# Side-chain changes in a nanobody designed against L-rhamnose mutarotase

The target was bacterial L-rhamnose mutarotase.

Target sequence: MKCYGLTLCLRDDPDAIAAYIQYHQAVWPQVCARIREVGIHTMRIFLRGRRLFMYIETDDAFDLARDFSRVNEDPVSAEWNRLMATLQERAPEANPDEWWAPMELVFDLDWPQHRHGLAQEREPRS

Starting nanobody (numbered sequentially along the chain): QVKLEESGGGLVQAGGSLRLSCAASERLTDDDYPAWFRQAPGAEREFVAVIVLRLDGTYYADSVKGRFTISRDNAKVTVYLQMNNLKREDTAVYFCAVNRIIGRGGDERLKVYWGQGTQVTVSS

Backbone model:
Amino acid sequence: MKCYGLTLCLRDDPDAIAAYIQYHQAVWPQVCARIREVGIHTMRIFLRGRRLFMYIETDDAFDLARDFSRVNEDPVSAEWNRLMATLQERAPEANPDEWWAPMELVFDLDWPQHRHGLAQEREPRS
Amino acid sequence: QVKLEESGGGLVQAGGSLRLSCAASERLTDDDYPAWFRQAPGAEREFVAVIVLRLDGTYYADSVKGRFTISRDNAKVTVYLQMNNLKREDTAVYFCAVNRIIGRGGDERLKVYWGQGTQVTVSS
């Protein structure tokens, strides 16, 4: 299982922000199915002000650059994302070729260097 | 500017049917997403159904799938919600909405037009 963080902004328009929240109360079922089909098992989107943060968990074989864009090969998902794009804008930090911009993982509590005295591993068995 | 006027709400017994209508002040186009939402007392407004006119497709919330049908007339000036096998949990104010994409050239925006709402009450 892999995880990723991505960021995007909503347009600076209270109506756009409200519409985004309302649509995400019940995302079209074929969109949800397509997200799972490309290898995404968990998707949570958080909002503060106009900034969105997306957290996803994926299959081990999932590759963000290759597979994330394949959502739009489904026509229903493409139409959903066309609608969503009317409410959104690229984050200031995003590259020109990015919409949802990938974020760097800068801390993981479970990195081996952070496991101070937690694990007492027994010797391997033949 | 699109004005929307809902009608057809009322009191109905559980298991019964109602048909809501939403008259739009102008013809809807492939840039429009006519929809129904509902809001029960003390709850957040929730999505019910939408027509994606460009794809000629309809989509529903799981709670109403198989019981409700969204449709429109041939002139694309009226949107309907046929509600069958109504349940007590369907009691809410139902809102017609038209989400319209406006603008061109990669600077498209969404304009949302709302009706005033019509009450649906399902009795036991």

Every structure and binding outcome described here was computed rather than measured.

## Round 1: Y33R and D107R

In the binder's CDR1, Y33 lay against target W28, E79 and L83 and hydrogen-bonded to E79 and R82. In CDR3, D107 formed a salt bridge with target R11. With both changed to arginine, predicted binding was much poorer. No reliable complex emerged, and the pair was dropped. Each change put positive charge where an arginine of the target had been a partner, so repulsion may have contributed.

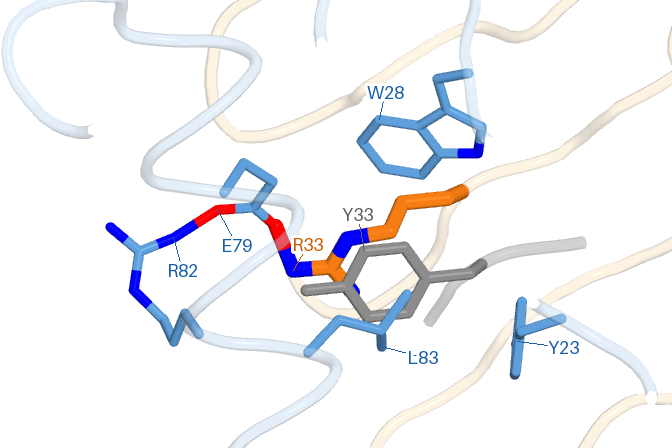
Y33R near target W28, E79, R82 and L83, with the old side chain gray, the new one orange and target residues blue. Each close-up shows one of several predicted models, with close polar atoms joined by dashes; the description keeps to bonds found in a majority of the models.

## Round 2: E108Q and L110M

Binder E108 made a backbone hydrogen bond with target R11, and its CDR3 neighbor L110 rested on L83 and L87. E108Q with L110M greatly weakened predicted binding. The binder could not be placed with confidence, leaving it unclear whether the lost charge or the more flexible methionine mattered. The starting design was retained.

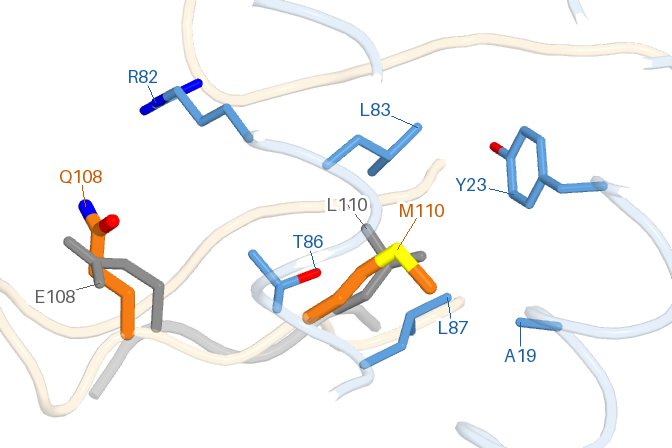
L110M and E108Q, with target Y23, L83, T86 and L87 among the residues drawn.

## Round 3: G106R and L110K

In CDR3, G106 only grazed target R11, while L110 contacted L83 and L87. G106R and L110K, placed in the best design so far, shifted predicted binding sharply for the worse. No dependable pose was found, and neither was kept. An arginine near target R11 and a lysine facing the target's leucines were both plausible liabilities.

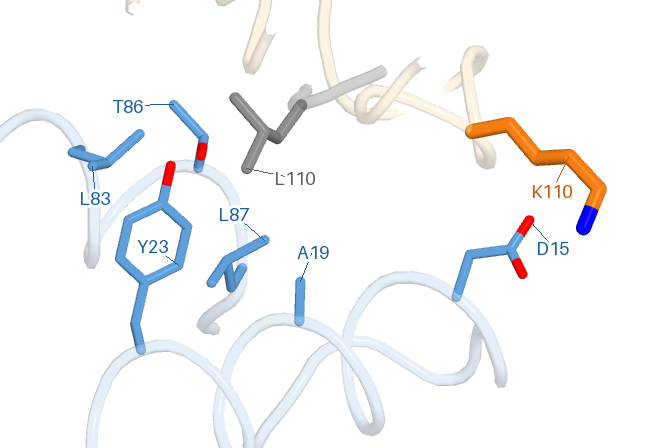
L110K near target Y23, L83, T86 and L87, with the variant laid onto the earlier design's pose.

## Round 4: E108L and L110G

These changes replaced binder E108, with its backbone hydrogen bond to target R11, and L110, which touched L83 and L87. The pair was judged a gain for predicted binding and was carried forward.

The pose shifted. L108 met target A85, and G110 made a backbone hydrogen bond with R11. Binder framework residues F37 and F47 reached target Y23, and R45 reached Q22. Binder Y59 left Q30, N99 lost its hydrogen bond to Y23, and R109 moved away from the like-charged R11. Removing the side chain at 110 may have let the binder settle differently, although this round did not separate the changes.

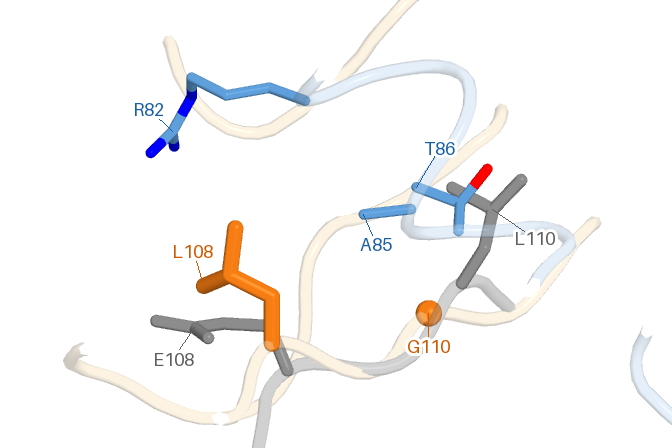
L110G and E108L with target R82, A85 and T86, the old binder laid onto the new pose.

## Round 5: I101V

I101V shortened a CDR3 side chain that lay against target R82 and T86. On evaluation, this binder was predicted to bind more strongly than the best design so far, and replaced it. V101 touched the same residues, so the contacts did not explain the gain. The smaller branched side chain may simply have fitted this helix surface more easily.

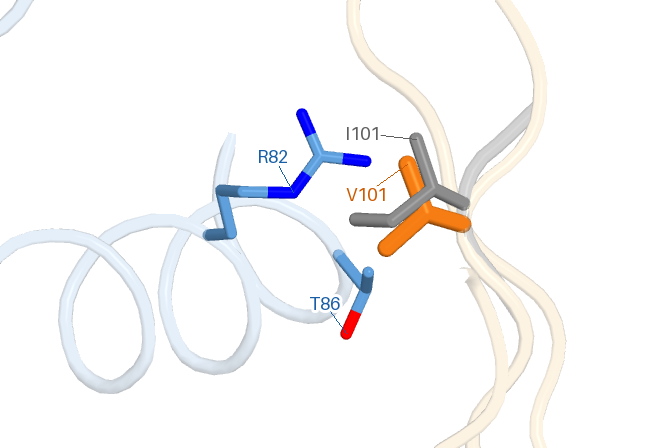
I101V beside target R82 and T86.

## Round 6: L55V and G110V

Binder L55 in CDR2 covered target P75, V76 and E79, while G110 now only brushed R11 and T86. When both became valine, expected binding was far poorer, and the pair was discarded.

V55 scarcely reached P75 and E79, and V110 pressed against T86. Binder Y59, N99 and R109 gained contacts with target V76, Y23 and R11, respectively, but the framework lost contacts at Q22 and Y23. Shorter reach at 55, added bulk at 110, or both could have been responsible.

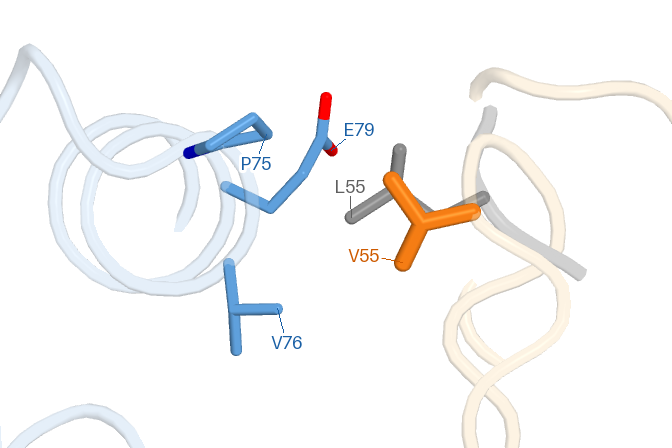
L55V beside target P75, V76 and E79.

## Round 7: R54I and D107N

Binder R54 in CDR2 lay along target E79 and formed a salt bridge with it, though close to the like-charged R82. D107 by now paired with target R90. R54I with D107N weakened predicted binding and was not kept. I54 still touched E79, whereas N107 barely reached R90. Losing the salt bridges probably outweighed any relief of repulsion from R82, but the share of each change was unknown.

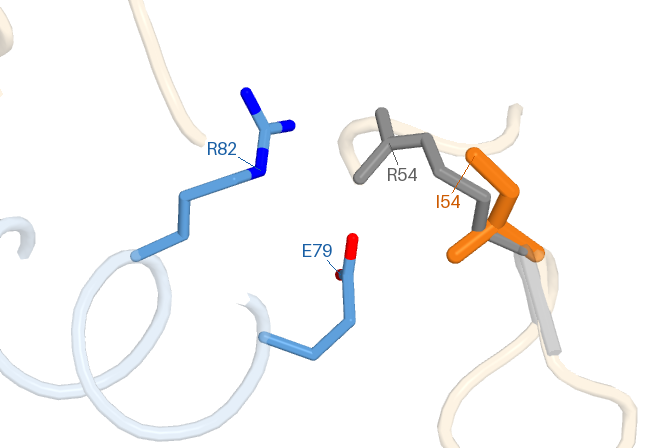
R54I beside target E79 and R82.

## Round 8: L108P and G110F

Binder L108 rested on target A85, and G110 lightly touched R11 and T86. Introducing L108P and G110F into the best design so far moved predicted binding strongly in the unfavorable direction. No credible complex was obtained, and both were dropped. Proline may have constrained the loop, and phenylalanine may have been too large for the space around 110.

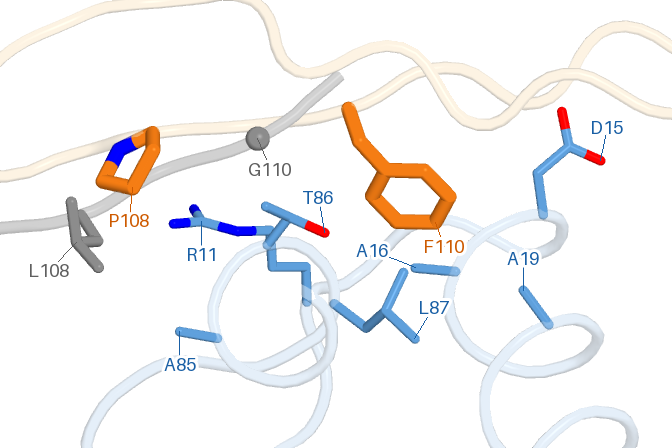
G110F and L108P, with target R11, A85, T86 and L87 among the residues drawn.

## Round 9: L108E

L108E restored the binder's original glutamate in place of the leucine touching target A85. It counted as a gain for predicted binding and was adopted.

E108 formed a salt bridge with target R11, despite the nearby negative E89. Binder Y33 gained a hydrogen bond to R82, D107 a backbone-to-backbone hydrogen bond with R90, and R109 a contact with A85, while R45 left Q22. Charge pairing probably helped seat the loop. The result also suggested that L110G had driven the gain in round 4.

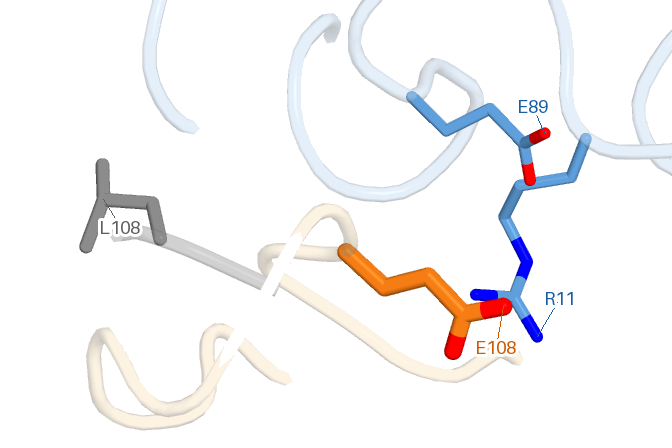
L108E near target R11 and E89, the old binder laid onto the new pose.

## Round 10: Y33H

Binder Y33 hydrogen-bonded to target E79 and R82 and lay against R82 and L83. The Y33H variant was predicted to bind much more weakly than the best design so far, so tyrosine stayed.

H33 kept the bond to E79 and the packing, but not the bond to R82. In CDR3, D107 lost its backbone bond with target R90, and R109 left A85. The smaller, more polar ring may have suited the surface around L83 less well.

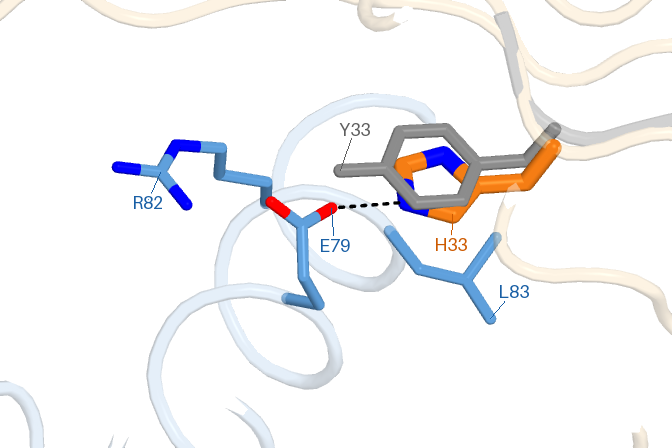
Y33H beside target E79, R82 and L83.

## Round 11: N99R and E108Q

Binder N99 in CDR3 touched target L83 and T86 and hydrogen-bonded to T86, while E108 paired with R11. With N99R and E108Q in place, binding was expected to be much poorer, and neither was retained.

The binder took a different pose, with R99 touching and hydrogen-bonding to target Q25 and Q108 making no steady contact. Arginine may have been too long for the site at T86, and glutamine could not form the salt bridge.

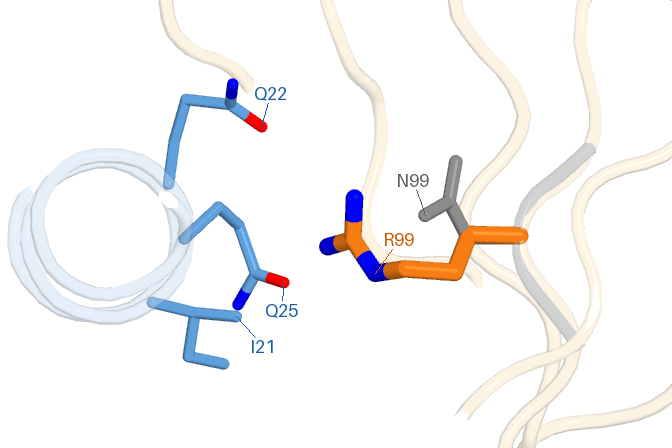
N99R near target I21, Q22 and Q25, the old binder laid onto the new pose.

## Round 12: V52K

Binder V52 in CDR2 sat against target W28 and E79. V52K severely weakened predicted binding and was rejected. The prediction yielded no trustworthy pose. Although E79 offered an opposite charge, the site beside W28 probably suited a compact nonpolar group better than a long charged one.

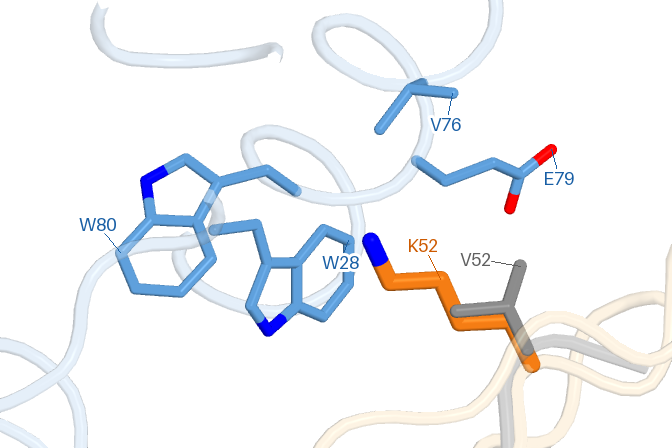
V52K near target W28, V76, E79 and W80, with the variant laid onto the earlier design's pose.

## Round 13: G110N

Binder G110 made only glancing contact with target R11, A85 and T86. G110N, added to the best design so far, shifted predicted binding markedly for the worse, so glycine remained.

N110 touched T86 and made a backbone hydrogen bond with R11. However, binder D107 lost its salt bridge and backbone bond with target R90, and R109 left A85. This isolated change suggested that a side chain at 110 displaced the neighboring loop, consistent with the valine and phenylalanine variants.

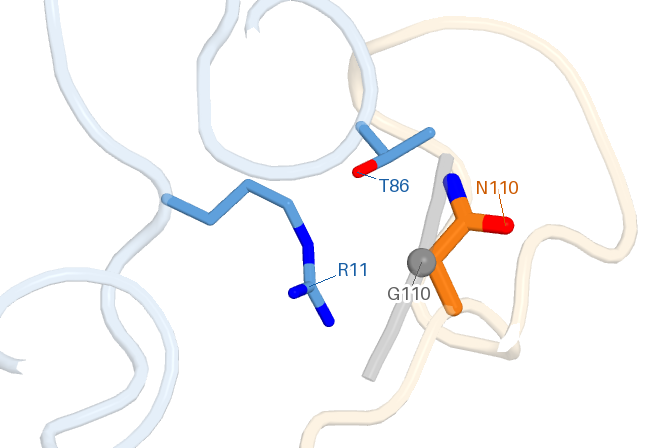
G110N near target R11 and T86, the old binder laid onto the new pose.

## Round 14: Y59A

Y59A removed a CDR2 ring that lay against target W28. It amounted to a large loss for predicted binding and was not carried forward. No convincing binding arrangement remained, suggesting that the aromatic contact with W28 helped anchor the binder.

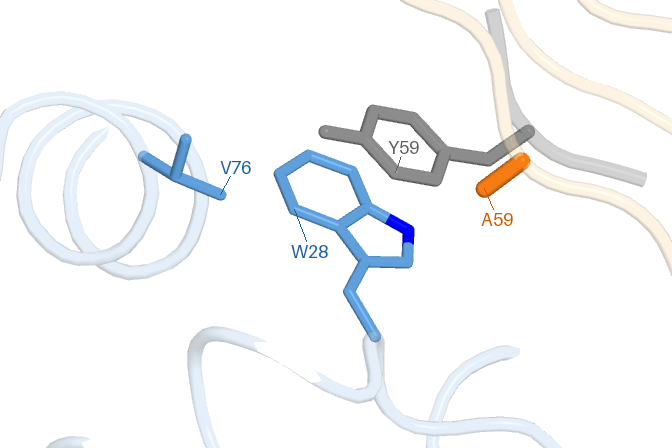
Y59A near target W28 and V76.

## Round 15: Y33D

Y33D replaced the binder tyrosine that hydrogen-bonded to target E79 and R82 and contacted R82 and L83. This variant was computed to bind far more weakly than the best design so far and was set aside. Its position on the target was unresolved. Aspartate could in principle pair with R82, but it lacked the ring and would bring negative charge near E79.

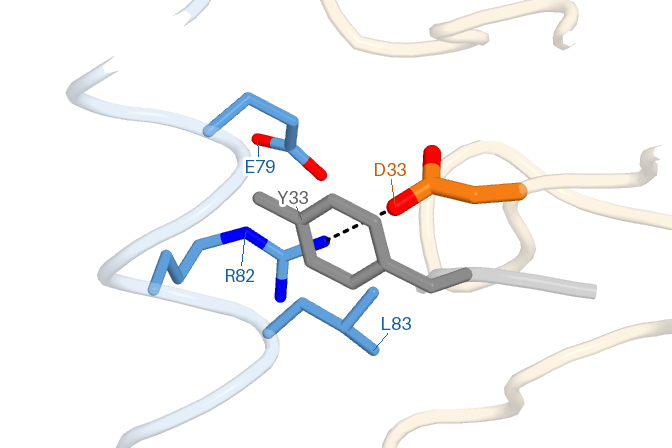
Y33D near target E79, R82 and L83.

## Round 16: Y33F and D107S

Binder Y33 again started with its packing and its hydrogen bonds to target E79 and R82. D107 lay against target R90, with a salt bridge and a backbone-to-backbone hydrogen bond. When Y33F and D107S were made together, predicted binding was better, and both were kept.

F33 lay against E79, R82 and L83 without hydrogen bonds. S107 retained the backbone bond to R90, and binder F47 gained a backbone hydrogen bond with target Q22. Neither the hydroxyl at 33 nor the charge at 107 appeared essential, though the gain could not be assigned to either change.

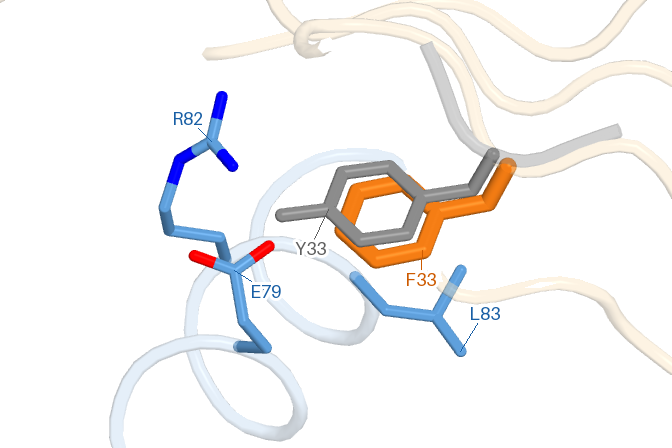
Y33F beside target E79, R82 and L83.

## The resulting design

The round 16 design was the best overall. It carried Y33F, I101V, D107S and L110G, had a confidently modelled interface, and was predicted to bind far better than the start.

Final sequence: QVKLEESGGGLVQAGGSLRLSCAASERLTDDDFPAWFRQAPGAEREFVAVIVLRLDGTYYADSVKGRFTISRDNAKVTVYLQMNNLKREDTAVYFCAVNRVIGRGGSERGKVYWGQGTQVTVSS

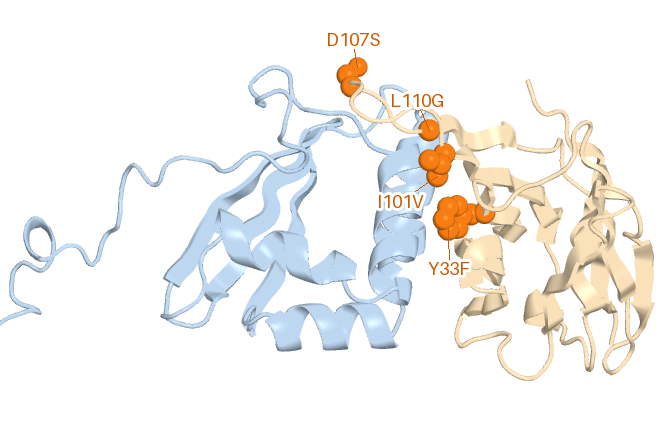
The whole final complex, with the target pale blue, the binder pale orange and side chains that differ from the start as orange spheres.

## What the target wants from a binder

The predictions favored nonpolar and aromatic cover for target W28 and the helix surface from P75 to T86. Binder position 33 suited a six-membered aromatic ring against E79, R82 and L83. Position 52 suited compact valine and position 59 tyrosine, both against W28, while valine was preferred to isoleucine at 101. L55 and N99, which hydrogen-bonded to target T86, also carried the interface, although they were changed only in pairs. Framework F37 and F47, with CDR2 V50, covered target Y23 but were never varied.

Salt bridges joined binder D31 to target R82 and binder R54 to E79. Glutamate was favored over leucine at 108, although its bridge to R11 was absent from the final model. CDR3 held the target's loops largely through backbone hydrogen bonds, from G106 and S107 to R90 and from G110 to R11, and glycine at 110 appeared to leave room for this arrangement.

The predictions argued against a side chain at 110, histidine or a charged residue at 33, lysine at 52 and removal of the ring at 59. Every variant that added a positive side chain was predicted to bind much more weakly, although most also carried a second change.